Mutations in a nanobody designed against sirohydrochlorin cobaltochelatase

The target is sirohydrochlorin cobaltochelatase from Pseudomonadota, possibly a single domain of it: MTHDRAVVLFGHGARDPAWAQPMERVRDTLRALAPELGVELAFLEFLAPTLDEAIDALVAHGARRIVIVPMFIARGGHLKNDLPKLVAAACERHPGCEIVQVLAVGEAEPVVAAMASYARQCAMEGDG

The starting nanobody, numbered sequentially like the target rather than by an antibody scheme, is: QVQLVESGGGPVEAGGSLRLSCAASGRTSEIFAMAWFRQAPGKEREFLSVLNLQADTTSIADSVKGRFTMSRDPAKITVYLQMNGLKPEDTAVYYCAAAWGWSYRSVPKPGFYDDWGQGTQVTVSS

Folding the sequences together gives this model.
């Protein structure tokens, strides 16, 4: 499958593969919403693929623009220190591909609103 | 949307210094990067410097390295451009711009930025 534009959903990873199940649901939902996008998961540790492996594979399959979406609630050392270095290295390896890092999902207003709505719903559940 | 307002421009003699400011308001929590550009009469916008607000790193164009420095106010979304050793060829309108993400190859390009200030004039006399 060849996609000119792609999204990498980037998470920390964990030894238990079930850790990634919510990210897999996001991937599948996004693929259904936008079948024209390549959508892949990537992980910092423990799970495959790594960010480098995911980017390299997408470029090999025709990606010319990749947006990296960090699947984190908040900024931390990884987003501040590790991710910029990984993105810079990938950019150097792929001069024909634009690689864009965006804010972590927890910093995005639509996500903040959704989390607040869910919390409010949970607090109100059972009033009937 | 983000509103950007530049200030600190004006006339200055060659060899002098100016400090430009850019204050951001509106949806400032969604700003990933802020940059300075300039445009001399009859020329394209020229990249000068960029601050990555997520990584707290700056980068500056070779053409002004050693003379210009970009910094920020840690308490608010305000960035500065300190310009030293000014020359008549630095005469331009100076623009502040903001971006929603980071692309190492695209941050020097004006088209990467969606939000722009109105600019502040710097005029360097000989």
């Amino acid at each position: 499958m060849t996609h000119d534009r792609a999204v990498v959903l980037f998470g920390h990873g964990a030894r238990d593969p079930a850790w990634a199940q919510p990210m897999e649901r996001v991937r599948d939902t996004l693929r259904a919403l936008a079948p024209e996008l390549g959508v892949e998961l990537a992980f910092l540790e423990f799970l495959a693929p790594t960010l480098d492996e995911a980017i390299d594979a997408l470029v090999a399959h025709g990606a010319r623009r990749i947006v990296i979406v960090p699947m984190f609630i908040a900024r931390g050392g990884h987003l501040k220190n590790d991710l910029p270095k990984l993105v810079a290295a990938a950019c150097e390896r792929h001069p024909g591909c634009e690689i864009v890092q965006v804010l972590a999902v927890g910093e995005a207003e639509p996500v903040v609103a959704a989390m607040a709505s869910y919390a409010r719903q949970c607090a109100m559940e059972g009033d009937g | 949307q983000v509103q950007l307002v530049e200030s600190g421009g004006g006339p200055v003699e060659a060899g002098g210094s100016l400090r430009l400011s850019c204050a951001a308001s509106g949806r400032t929590s969604e700003i990933f990067a802020m940059a300075w550009f300039r445009q001399a009469p009859g020329k394209e916008r020229e990249f000068l410097s960029v601050l990555n607000l997520q990584a707290d790193t700056t980068s500056i164009a070779d053409s002004v390295k050693g003379r210009f420095t970009m910094s920020r106010d840690p308490a608010k979304i305000t960035v500065y451009l300190q310009m030293n050793g000014l020359k008549p060829e630095d005469t331009a309108v100076y623009y502040c711009a903001a971006a929603w993400g980071w692309s190492y190859r695209s941050v020097p390009k004006p088209g990467f930025y969606d939000d722009w200030g109105q600019g502040t004039q710097v005029t360097v006399s000989s």

All structures and binding effects described here are computed, not measured.

With D56R/S106Y, the binder is predicted to bind the target far less readily. In the starting design, D56 in CDR2 forms a salt bridge with target K80, and S106 in CDR3 hydrogen-bonds to target E98. The mutant has no reliable pose. Arginine would face a like charge and tyrosine may be too bulky, but their effects cannot be separated. The starting sequence remains the working design.

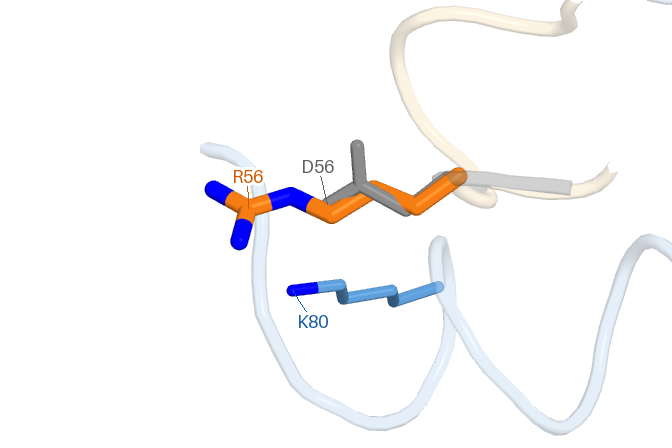
D56R near target K80, overlaid on the earlier pose, with the old side chain gray, the new one orange and target residues blue. These views use one predicted model apiece and draw its polar contacts as dashes; some don't hold up in repeat predictions, and the text doesn't count them.

Once G101L is made, the modelled grip is about as tight as the working design's. This CDR3 glycine only grazes target V100, Q101 and V102, whereas leucine packs against both valines. The added hydrophobic contact brings no evident gain, and the mutation is not kept.

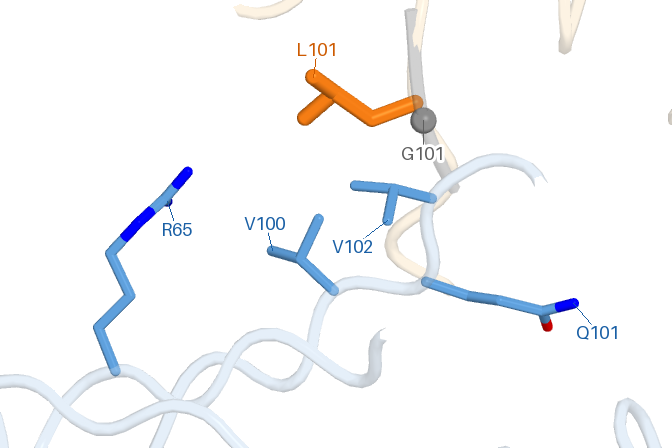
G101L with target R65, V100, Q101 and V102.

For Y104G/F112Y, both in CDR3, predicted binding worsens. Binder Y104 hydrogen-bonds to the backbone of target P84 and rests on helix residues V87 and A88, while binder F112 lies at the fringe of target E98. The mutant's pose is uncertain. Removing the Y104 ring is a plausible cause, although F112Y may contribute.

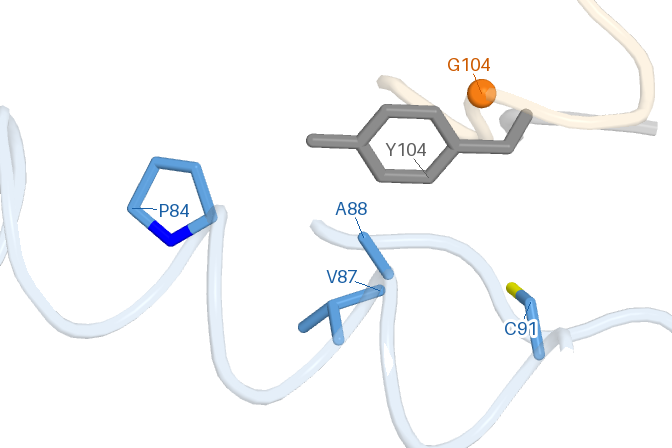
Y104G with target P84, V87, A88 and C91.

The E30Y/S106R mutant is expected to bind much less readily. Binder E30 in CDR1 hydrogen-bonds to the backbone of target E109, and binder S106 to target E98. No dependable pose emerges, even though arginine could in principle pair with E98. Both mutants that enlarge S106 fare badly, which suggests limited room, but each carries a second mutation.

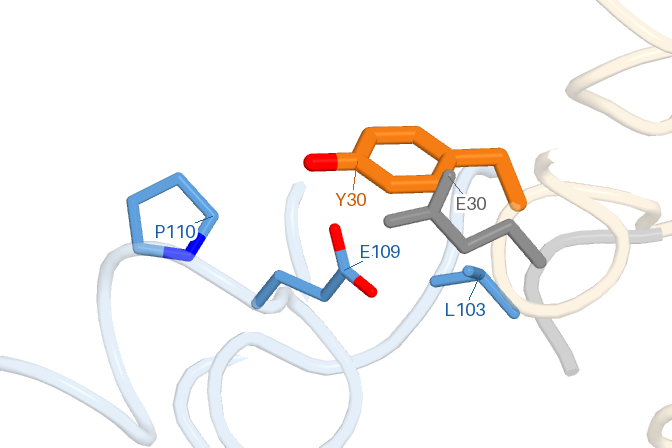
E30Y with target L103, E109 and P110.

With Q54V in CDR2, the binder is predicted to grip more tightly. Glutamine hydrogen-bonds to target R75 and packs against R75 and L103. Valine retains only the R75 packing, but the backbone of neighboring binder L53 gains a hydrogen bond to R75. A compact side chain may let the loop settle against this arginine. The mutant becomes the working design.

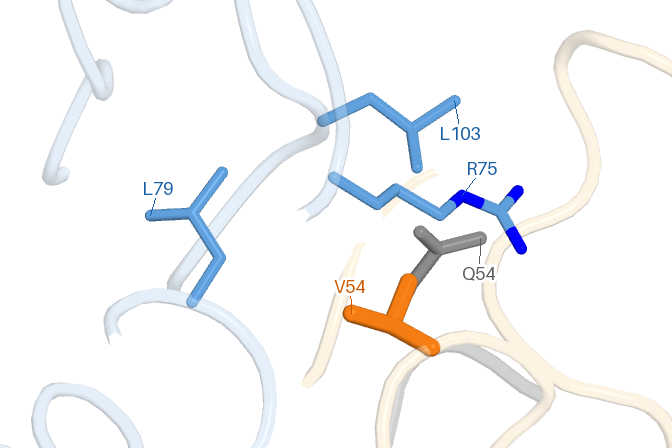
Q54V with target R75, L79 and L103.

Computed binding worsens with F32N/G101R. Binder F32 in CDR1 covers target Q101, V102 and L103, whereas asparagine reaches only L103. The new arginine packs on target V100 but sits close to the like charge of target R65, and binder F112 loses its V100 contact. New contacts from the binder's I31 backbone to target R75 and from binder A55 to target P84 do not compensate. Lost aromatic packing and charge repulsion may both contribute.

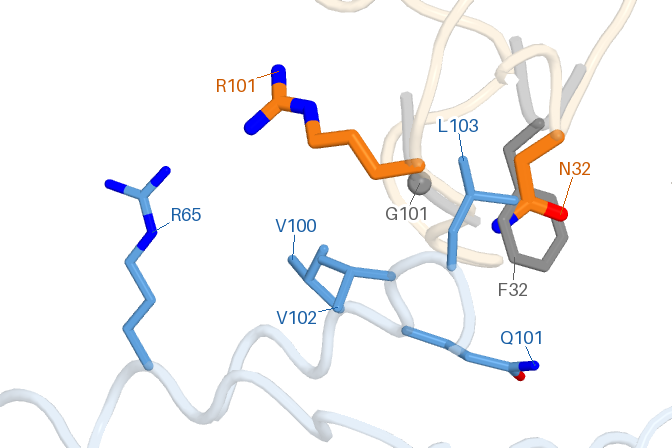
F32N/G101R with target R65, V100, Q101, V102 and L103.

Carrying S103L, the binder is predicted to bind far less readily. This CDR3 serine packs against target V100 in the working design and hydrogen-bonds to target E98 in the starting one. The mutant cannot be placed with confidence. Leucine lacks the hydroxyl and is probably too large to lie against this target strand.

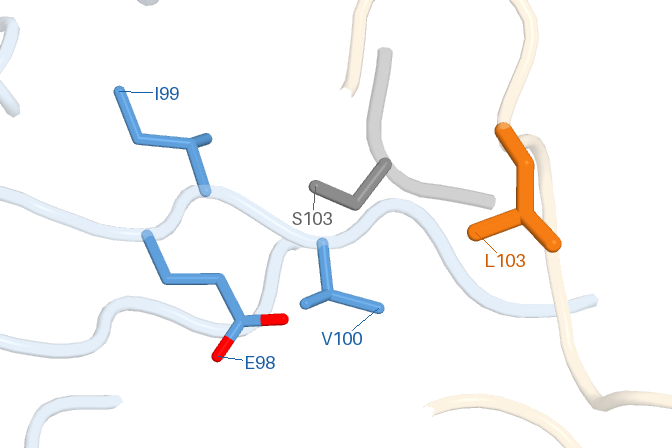
S103L overlaid on the earlier pose, with target E98, I99 and V100.

Once F112T is made, the modelled grip is much looser. Binder F112 packs against target V100 in the working design, and the threonine mutant yields no trustworthy pose. One contact seems little to account for so large a loss, so the ring may also support the shape of CDR3.

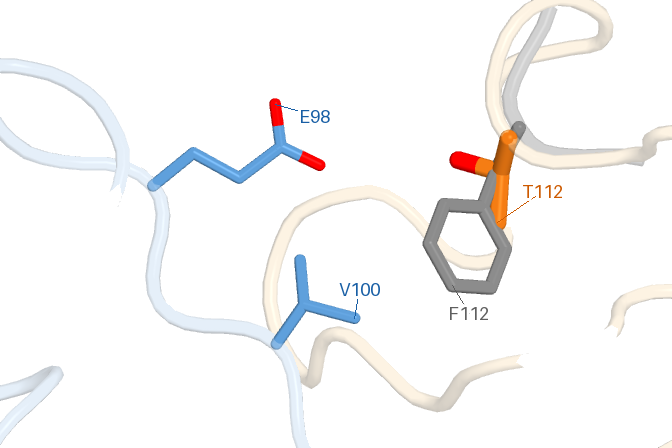
F112T with target E98 and V100.

For G101A, predicted binding improves. Like glycine, alanine only brushes target V100, Q101 and V102. Elsewhere, binder A55 gains packing on target P84, and binder F112 loses its packing on V100. These shifts do not clearly explain the gain. Alanine may stiffen the loop without the bulk that could offset this benefit for leucine. The working design now carries Q54V/G101A.

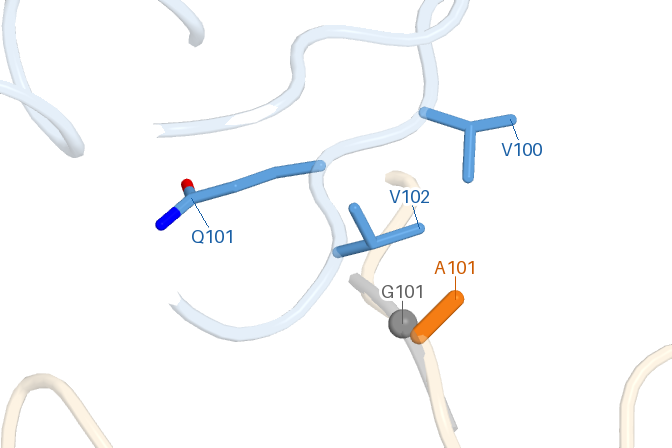
G101A with target V100, Q101 and V102.

With D56E/W100K, the binder is expected to bind more readily. Binder D56 by now makes little contact with target K80, and the longer glutamate restores both packing and the salt bridge. At CDR3 position 100, tryptophan skims target L103 and lysine skims V102 and L103. Binder E30 also comes close to the like charge of target E109. The salt bridge is the likeliest source of the gain, though neither mutation is tested alone. Both join the working design.

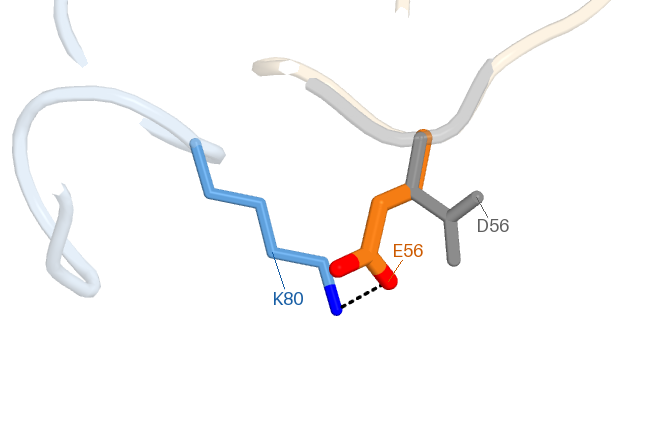
D56E with target K80.

The F32W/V54I mutant is predicted to grip far more loosely. In the working design, binder F32 lies on target Q101, V102 and L103, and binder V54 on target R75 and L79. No reliable pose is found for the mutant. Both mutations add hydrophobic bulk, and either could overfill its site.

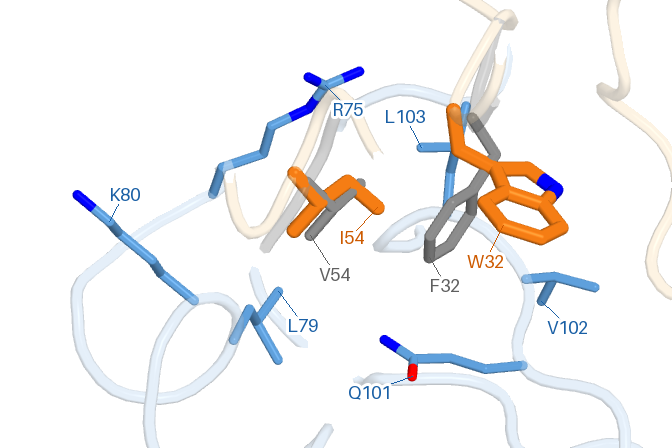
F32W/V54I overlaid on the earlier pose, with target R75, L79, K80, Q101, V102 and L103.

Computed binding worsens with V54W. Tryptophan extends beyond valine's two partners to target P70, K80, P84, L103 and A104, and hydrogen-bonds to the backbone of target L79 and K80. However, the binder's I31 backbone loses the hydrogen bond it now makes to target R75. The large ring may gain its contacts at the cost of displacing the neighboring loop.

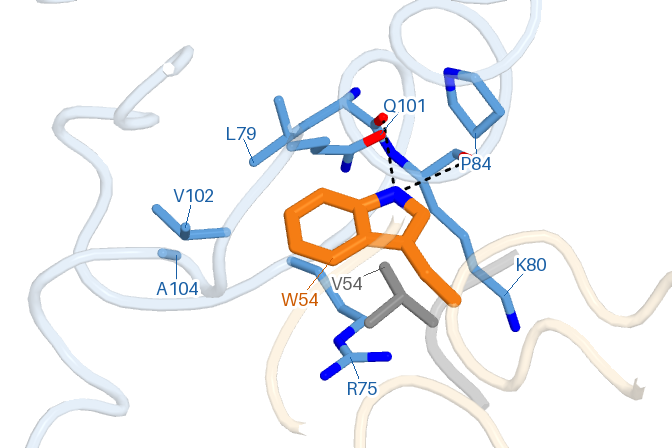
V54W with target R75, L79, K80, P84, Q101, V102 and A104.

With V54Q/A55D in CDR2, the binder is predicted to bind much less readily. Glutamine hydrogen-bonds to target R75 but gives up valine's contact with target L79. Alanine packs on target P84, whereas aspartate scarcely reaches P84 or K80. Binder I31 loses its bond to R75, and binder E56 loses its packing and salt bridge with K80. A charged group probably suits the nonpolar proline surface poorly.

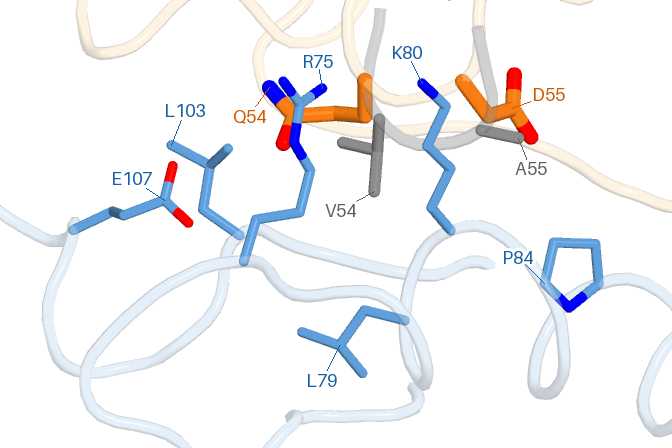
V54Q/A55D with target R75, L79, K80, P84, L103 and E107.

When V54Q is made alone, the modelled grip is looser than the working design's. Glutamine bonds to target R75 and packs on R75 and L103, but hydrogen bonds from binder I31 to R75 and from binder S103 to target E98 disappear. The E56 salt bridge survives and the decline is smaller than in the double mutant, implying that A55D adds a penalty of its own.

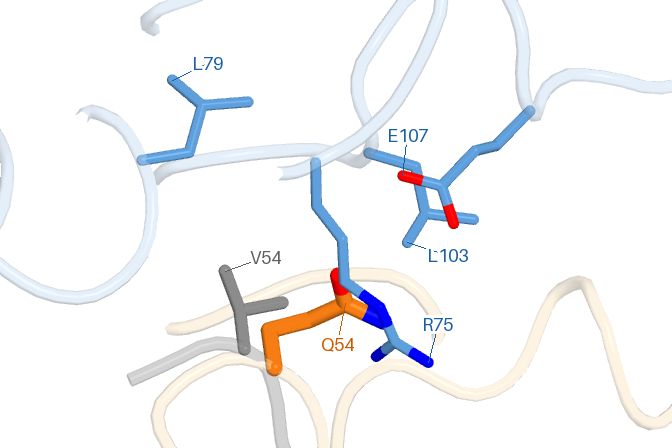
V54Q with target R75, L79, L103 and E107.

For W102H in CDR3, predicted binding worsens sharply. Both tryptophan and histidine make a backbone-to-backbone hydrogen bond with target Q101, so the contacts do not explain the loss. The larger ring may help hold the loop in shape.

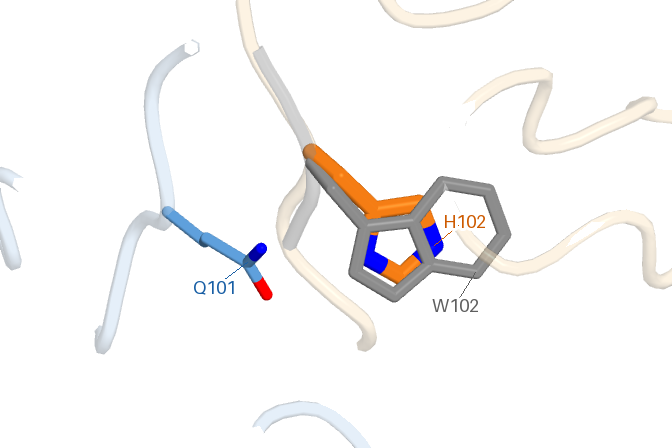
W102H with target Q101.

The F32H mutant is expected to bind less readily. Histidine still packs on target Q101 and L103 and adds a hydrogen bond to the Q101 backbone, but it loses phenylalanine's contact with target V102. This largely nonpolar patch appears to reward hydrophobic coverage more than an extra polar bond.

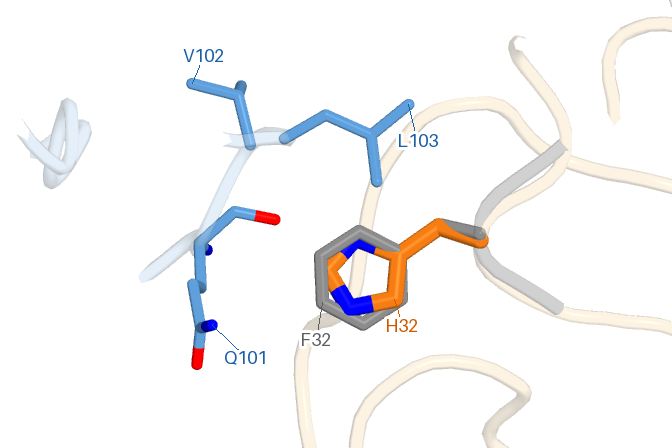
F32H with target Q101, V102 and L103.

With E30W/F32Y in CDR1, the predicted grip is looser. Tryptophan replaces the like-charge approach to target E109 with packing. Tyrosine keeps all three phenylalanine contacts and hydrogen-bonds to target Q101, on which binder W102 now packs too. These apparently favorable changes leave the decline unexplained, and it cannot be assigned to either mutation.

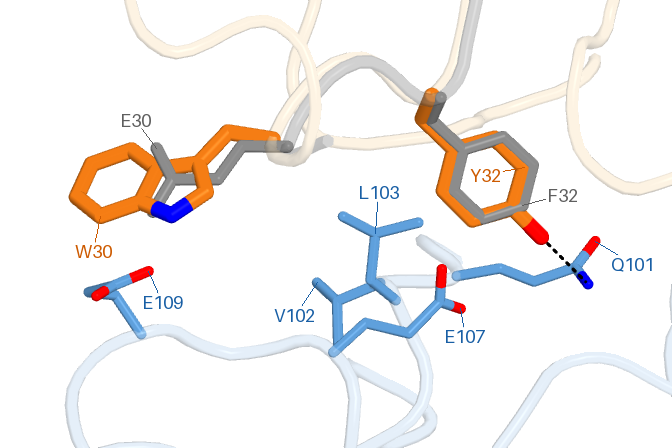
E30W/F32Y with target Q101, V102, L103, E107 and E109.

The best design overall carries Q54V/D56E/W100K/G101A. It has a confidently modelled interface and is predicted to bind far better than the starting nanobody: QVQLVESGGGPVEAGGSLRLSCAASGRTSEIFAMAWFRQAPGKEREFLSVLNLVAETTSIADSVKGRFTMSRDPAKITVYLQMNGLKPEDTAVYYCAAAKAWSYRSVPKPGFYDDWGQGTQVTVSS

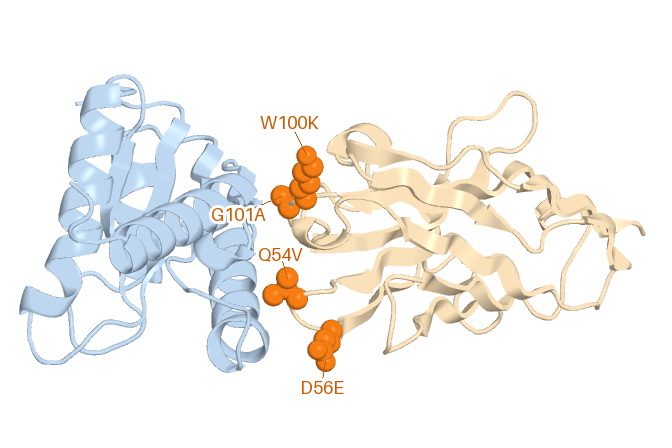
The final complex, with the target pale blue, the binder pale orange and side chains that differ from the start as orange spheres.

Along the target's E98 to L103 stretch, the predictions favor a binder with phenylalanine at 32, alanine at 101, tryptophan at 102, serine at 103 and phenylalanine at 112. Binder Y104 on the helix bearing V87 and A88, R105 bonded to the backbone of target C91 and C97, and S106 bonded to target E98 complete this side, though none is varied alone.

Around target R75, L79, K80 and P84, the predictions favor small nonpolar side chains, valine at binder position 54 and alanine at 55, with the backbones of binder I31 and L53 bonded to R75. Glutamate at 56, introduced together with K100, reaches target K80.

The predictions disfavor glutamine or tryptophan at binder position 54, aspartate at 55, leucine at 103 and smaller polar replacements for F32, W102 and F112. Less certainly, they argue against bulk at 106 and positive charge facing target K80 or R65. Additional contacts alone do not ensure better predicted binding.